# Refining a minibinder against an arsenical resistance operon repressor

The target is the arsenical resistance operon trans-acting repressor from Bacillota.

Target sequence: MLNIEIYEEAMCCSTGVCGPEPDETLIKTNQINEYLKQNQIEVQRYNMNNNPNEFIQNKEVIRLIQEKGDEVLPITFIEGNIAKTGAYITQEEADEIITVNQMRNGGCCGGDGCC

The binder is a helical protein of 94 residues.

Starting sequence: SRLREMFEIVEEVLEEYVEELEPGVPGIEELVELVREKAYKKIEEVLRELRGRGKEEKLTREDMVRIVRRQVLMIFLLYIPEDIAEAAIEAENN

A model of the two together, with the target as the first chain:
Amino acid sequence: MLNIEIYEEAMCCSTGVCGPEPDETLIKTNQINEYLKQNQIEVQRYNMNNNPNEFIQNKEVIRLIQEKGDEVLPITFIEGNIAKTGAYITQEEADEIITVNQMRNGGCCGGDGCC
Amino acid sequence: SRLREMFEIVEEVLEEYVEELEPGVPGIEELVELVREKAYKKIEEVLRELRGRGKEEKLTREDMVRIVRRQVLMIFLLYIPEDIAEAAIEAENN
Repeated sequence: MLNIEIYEEAMCCSTGVCGPEPDETLIKTNQINEYLKQNQIEVQRYNMNNNPNEFIQNKEVIRLIQEKGDEVLPITFIEGNIAKTGAYITQEEADEIITVNQMRNGGCCGGDGCC
Repeated sequence: SRLREMFEIVEEVLEEYVEELEPGVPGIEELVELVREKAYKKIEEVLRELRGRGKEEKLTREDMVRIVRRQVLMIFLLYIPEDIAEAAIEAENN
């Protein structure tokens, strides 16, 4: 099963003091991640408030933060490789990931609709 | 008072992270002192801005914890030496 890991900046507190508030971007990202999961892709999300150890234990995350600062977040890994930095996956990107995953797992042969 | 509360939270968070890094790793005490110094300065700046915007009195303890945890972790990640980071990763496997 294809594995995606997302390292996210801390969520804004209720007063909006610590960063951007949860908004349309986070809602859309949640929907996209659910869409990925429904298509046989594992999605793991790590945020700085709840998952500090996952950040400390990932040398690539440490390297990226030390090189570029917090603007590198969110960081998305696919199968342990850096796929995207500085922004969440778009719907179009999710469609491409699913297509590639389906081609790898069984190709498009079998049943109706084979390419 | 809020400053003092947030400094206490800084100490709690630092202790939590040091425990995850295994006691006795060379350089941890220097890293902790650096992170503490930078975290205290950053927290003072955050509170000064909130006070200027009239938002300091709206902070709950949970808000303060979230702010401190973010700042301490970001500073820790920015300044952790490679050899200490590698030691922390190996400690998880033990």

The site on the target has a helical part, including Pro52, Phe55, Ile56, Lys59, Ile62, Ile65, Gln66 and Asp70, and a loop part, including Glu9, Ser14 through Val17, Met48 and Asn49. Every structure and binding outcome here is computed, not measured.

Each round alters the running best, initially the starting design, and substitutions carry forward only when they improve on it.

## Round 1: Glu92Ala

Glu92, on binder helix 4, rests against target Gln57. Shortening it to alanine gives a predicted gain, and this variant becomes the running best. Alanine still touches Gln57, while binder Ile67 picks up target Gly16. The long acidic side chain appears unnecessary here.

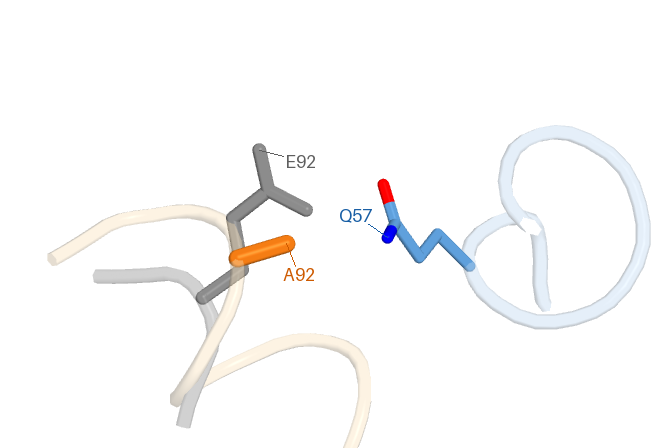
Glu92Ala beside target Gln57, with the old side chain in gray, the new one in orange and the target in blue. In every panel, a dashed line is a polar contact in that particular model; some don't hold up in repeat predictions, and the text doesn't count them.

## Round 2: Val46Glu

Glutamate replaces Val46, a helix 2 residue lying against target Thr15. The result is a predicted loss. Position 46 no longer holds a contact, and salt bridges to target Asp70 and Lys59 disappear elsewhere. A charged group probably suits this spot less than a compact nonpolar one.

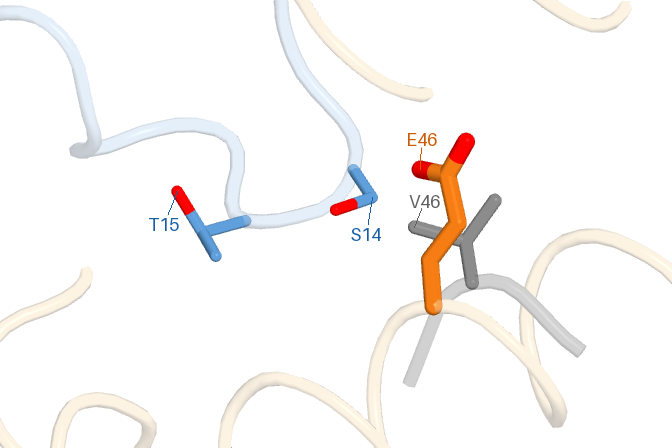
Val46Glu with target Ser14 and Thr15.

## Round 3: Leu50Lys/Arg66Met

Binder Leu50 touches target Val17, and binder Arg66 touches target Asn49. Changing both brings a large predicted loss. The binder cannot be placed reliably on the target, so there are no new contacts to interpret, and neither substitution can be blamed alone.

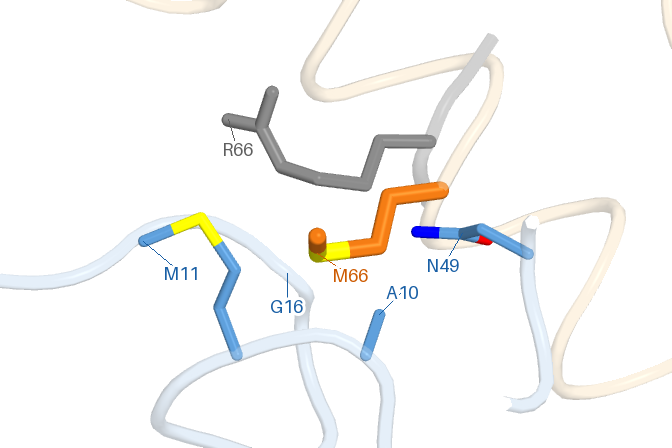
Arg66Met, overlaid on the earlier pose, near target Ala10, Met11, Gly16 and Asn49.

## Round 4: Gln71Leu

Gln71, on binder helix 3, hydrogen-bonds to the backbone of target Ser14. Leucine in its place produces a predicted loss. It finds no lasting partner, although other binder residues gain contacts with target Cys13 and Val17. The likely cost is the hydrogen bond, which a hydrocarbon side chain cannot make.

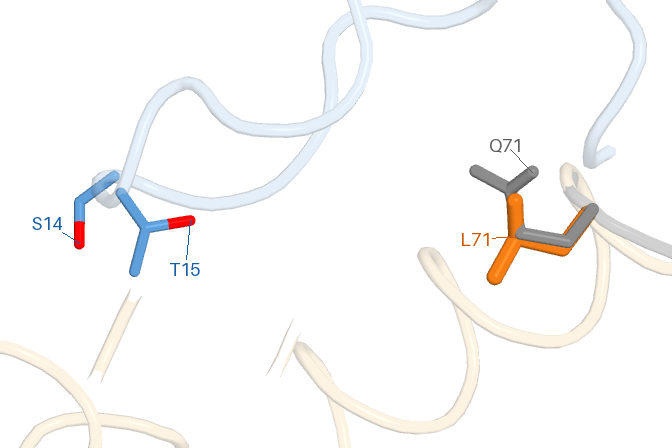
Gln71Leu next to target Ser14 and Thr15.

## Round 5: Ile89Ala

Ile89, on helix 4, leans on target Gln57 and Lys59. Trimming it to alanine causes a large predicted loss. Both contacts go, as does that between binder Ile67 and target Gly16. With its present neighbors, isoleucine seems to help seat helix 4.

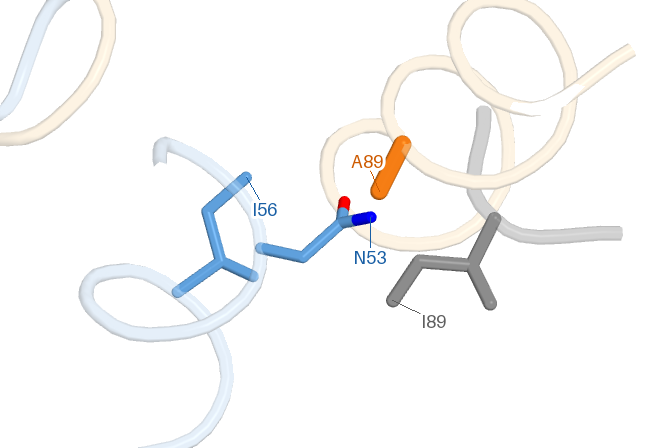
Ile89Ala near target Asn53 and Ile56, with the old binder overlaid on the new pose.

## Round 6: Leu77Tyr

Binder Leu77 nestles among target Phe55, Ile56 and Ile65, and its backbone hydrogen-bonds to target Gln66. A large predicted loss follows the change to tyrosine. The ring reaches target Met48 and Ile62 and bonds to the Pro52 backbone, but binder positions 73 and 77 both lose target Ile56. Despite its new contacts, tyrosine may be the wrong shape for this hydrophobic patch.

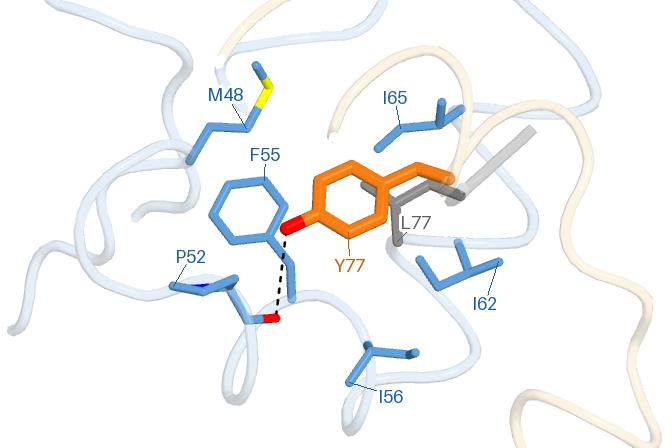
Leu77Tyr among target Met48, Pro52, Phe55, Ile56, Ile62 and Ile65.

## Round 7: Ile89Leu

Ile89, touching target Gln57 and Lys59, now becomes its isomer leucine. This is a predicted loss. Leucine keeps Gln57 but lets go of Lys59, suggesting that the position of the side chain's branch affects the fit.

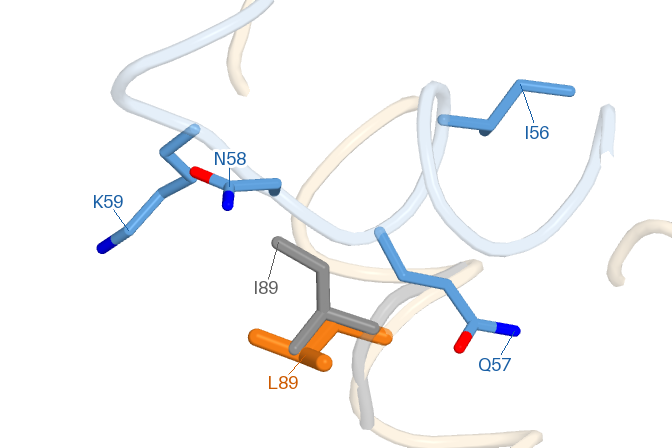
Ile89Leu alongside target Ile56 through Lys59.

## Round 8: Arg69Thr

Arg69, on helix 3, donates a hydrogen bond to the backbone of target Asn49. Swapping in threonine yields a predicted loss. It only grazes target Met48 and Asn49, and is presumably too short to make the bond.

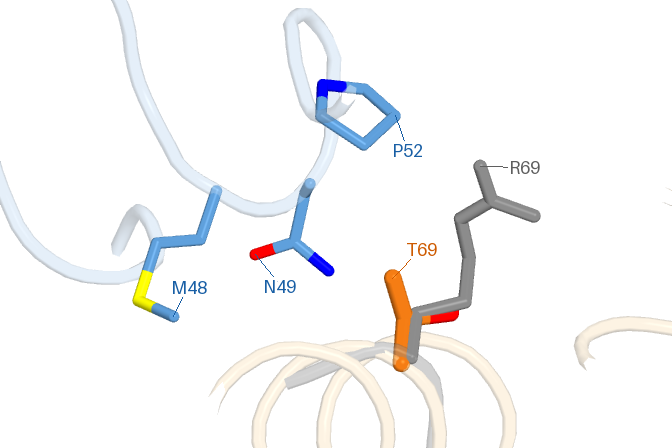
Arg69Thr with target Met48, Asn49 and Pro52.

## Round 9: Ala85Phe

Ala85, on helix 4, just brushes target Ile62. Enlarging it to phenylalanine leads to a predicted loss. The ring lies against target Lys59 and Ile62, but the salt bridge from binder Glu86 to Lys59 breaks. The added packing may not repay the lost charge pair.

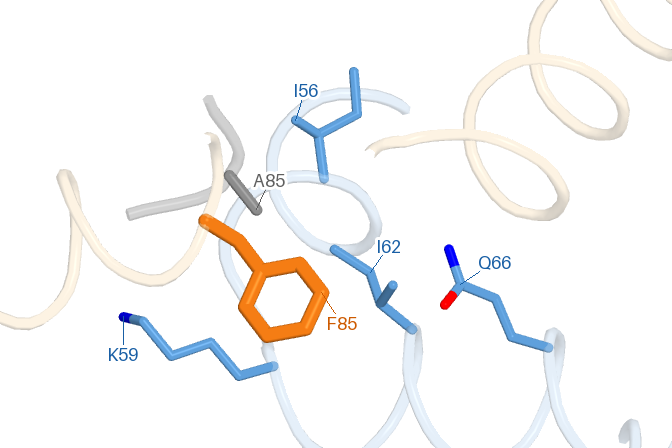
Ala85Phe near target Ile56, Lys59, Ile62 and Gln66.

## Round 10: Arg66Gln/Leu77Ile

Binder Arg66 meets target Asn49, while binder Leu77 meets target Phe55, Ile56 and Ile65. Together the substitutions give a large predicted loss. The new glutamine hydrogen-bonds to Asn49, and the isoleucine trades target Ile56 for Ile62. Losing Ile56 echoes round 6 and may matter, but the two effects cannot be separated.

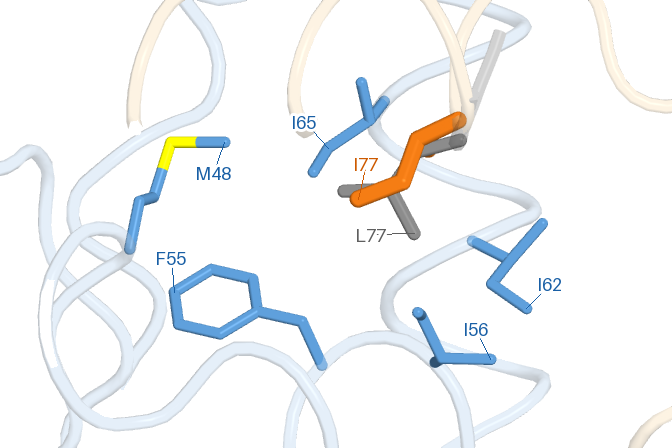
Leu77Ile among target Met48, Phe55, Ile56, Ile62 and Ile65.

## Round 11: Leu59Gly/Leu73Phe

Leu59, in a binder loop, skims target Val17, and binder Leu73 sits against target Met48, Pro52, Phe55 and Ile56. The predicted loss for this pair is large. Glycine makes no stable contact and phenylalanine keeps leucine's partners, while binder Leu77 loses Ile56 and binder Arg70 loses its bridge to target Asp70. Crowding by the ring, a looser loop, or both could be responsible.

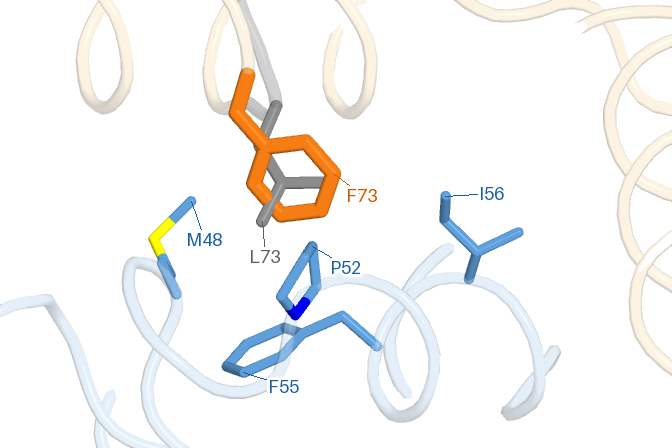
Leu73Phe against target Met48, Pro52, Phe55 and Ile56.

## Round 12: Glu86Asp/Ile89Ala

On helix 4, Glu86 forms a salt bridge with target Lys59, and Ile89 touches target Gln57 and Lys59. Shortening both brings a predicted gain and a new running best. Asp86 keeps the bridge, Ala89 touches Lys59, and binder Arg70 gains a hydrogen bond to the target's Ser14 backbone.

Ile89Ala alone was a large predicted loss, so Asp86 makes the difference in this pairing. Perhaps the shorter acid draws the helix close enough for alanine to reach the target.

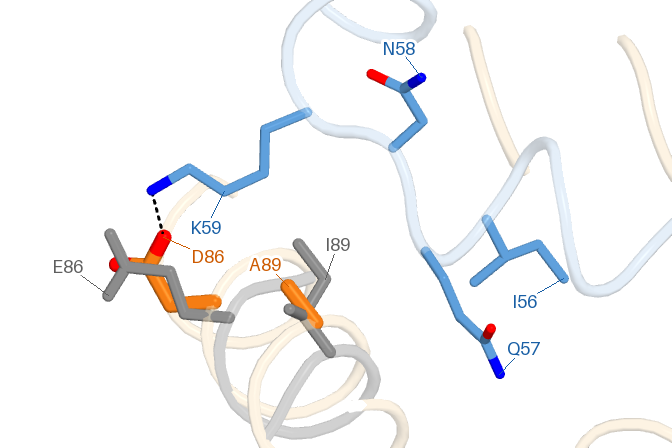
Glu86Asp/Ile89Ala alongside target Ile56 through Lys59.

## Round 13: Arg70Leu

Binder Arg70 forms salt bridges with target Glu9 and Asp70, bonds to the Ser14 backbone and touches Ala10 and Met48. With leucine here, the design suffers a large predicted loss. No dependable bound arrangement emerges, plausibly because leucine offers neither the charge nor the reach to join these acids.

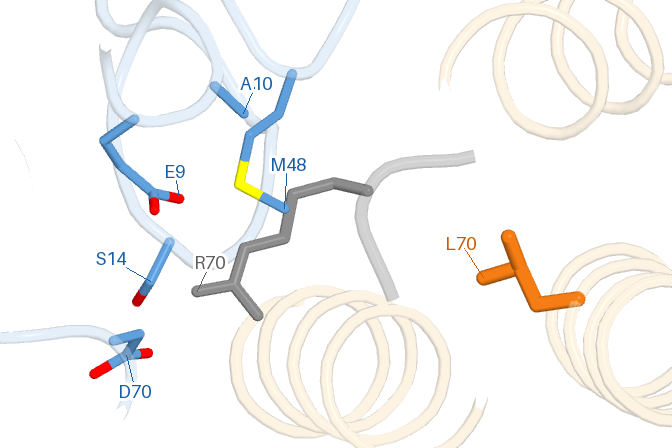
Arg70Leu, overlaid on the earlier pose, with target Glu9, Ala10, Ser14, Met48 and Asp70.

## Round 14: Met74Gln

Met74, on helix 3, contacts target Met48 and Asp70. Glutamine, similar in size but polar, gives a large predicted loss. It hydrogen-bonds to Asp70, but both it and binder Arg70 lose Met48, and Arg70 also releases target Ser14. Nonpolar cover for Met48 seems worth more than the new bond.

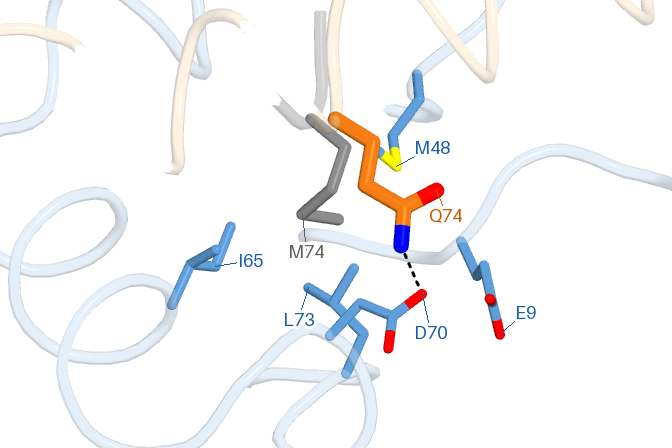
Met74Gln with target Glu9, Met48, Ile65, Asp70 and Leu73.

## Round 15: Tyr17Glu

Tyr17, on helix 1, lies against target Pro52. Replacing it with glutamate results in a large predicted loss. Glutamate hardly reaches the proline, and helix 3 loses some packing on target Met48 and Ile62. Aromatic rings pair well with proline, a fit that a flexible acid probably cannot reproduce.

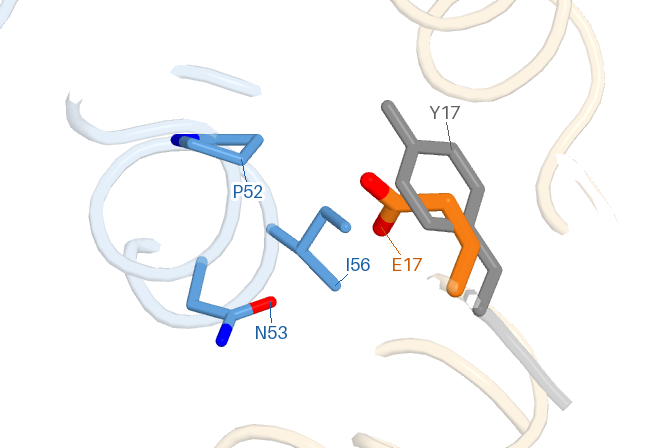
Tyr17Glu beside target Pro52, Asn53 and Ile56.

## Round 16: Glu22Phe

Glu22, in the loop after binder helix 1, has no regular partner on the target. Phenylalanine delivers a predicted gain and is kept. The ring settles on target Ile56, and binder Leu21 now meets target Pro52, Asn53 and Ile56. This hydrophobic cover apparently outweighs the contacts given up by binder Phe76, with Ile56, and Ala89, with target Lys59.

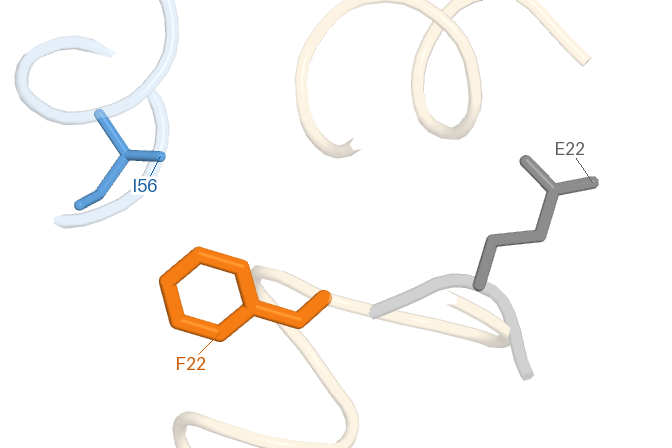
Glu22Phe by target Ile56, with the old binder overlaid on the new pose.

## The final design

The best design overall carries Glu22Phe/Glu86Asp/Ile89Ala/Glu92Ala. It shows a large predicted gain over the start, and its interface is modelled with confidence.

Final sequence: SRLREMFEIVEEVLEEYVEELFPGVPGIEELVELVREKAYKKIEEVLRELRGRGKEEKLTREDMVRIVRRQVLMIFLLYIPEDIADAAAEAANN

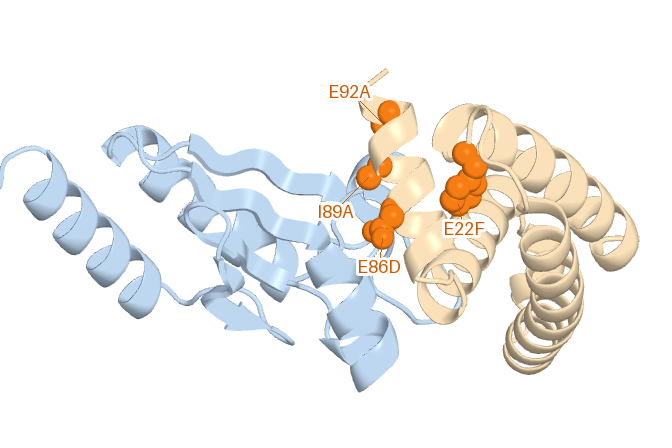
The final complex, with the target in pale blue, the binder in pale orange and side chains that differ from the start as orange spheres.

## What this target wants from a binder

The predictions favor a nonpolar core on binder helix 3, where Leu73, Met74 and Leu77 cover target Met48, Pro52, Phe55, Ile56, Ile62 and Ile65. Aromatic side chains at binder positions 17 and 22 extend that cover over Pro52 and Ile56, while binder Val46 and Leu50 rest on the target loop at Thr15 and Val17.

Around the core, they favor polar residues with specific partners: binder Arg70 for target Glu9 and Asp70, binder Arg69 and Gln71 for the target backbone, and an acid at binder position 86 for target Lys59. Alanine suits position 92, but is favored at 89 only alongside Asp86.

The predictions argue against acids at binder positions 17 and 46, leucine at 70 or 71, threonine at 69, glutamine at 74, and bulky rings at 77 or 85. An added contact is worth weighing against whatever it displaces.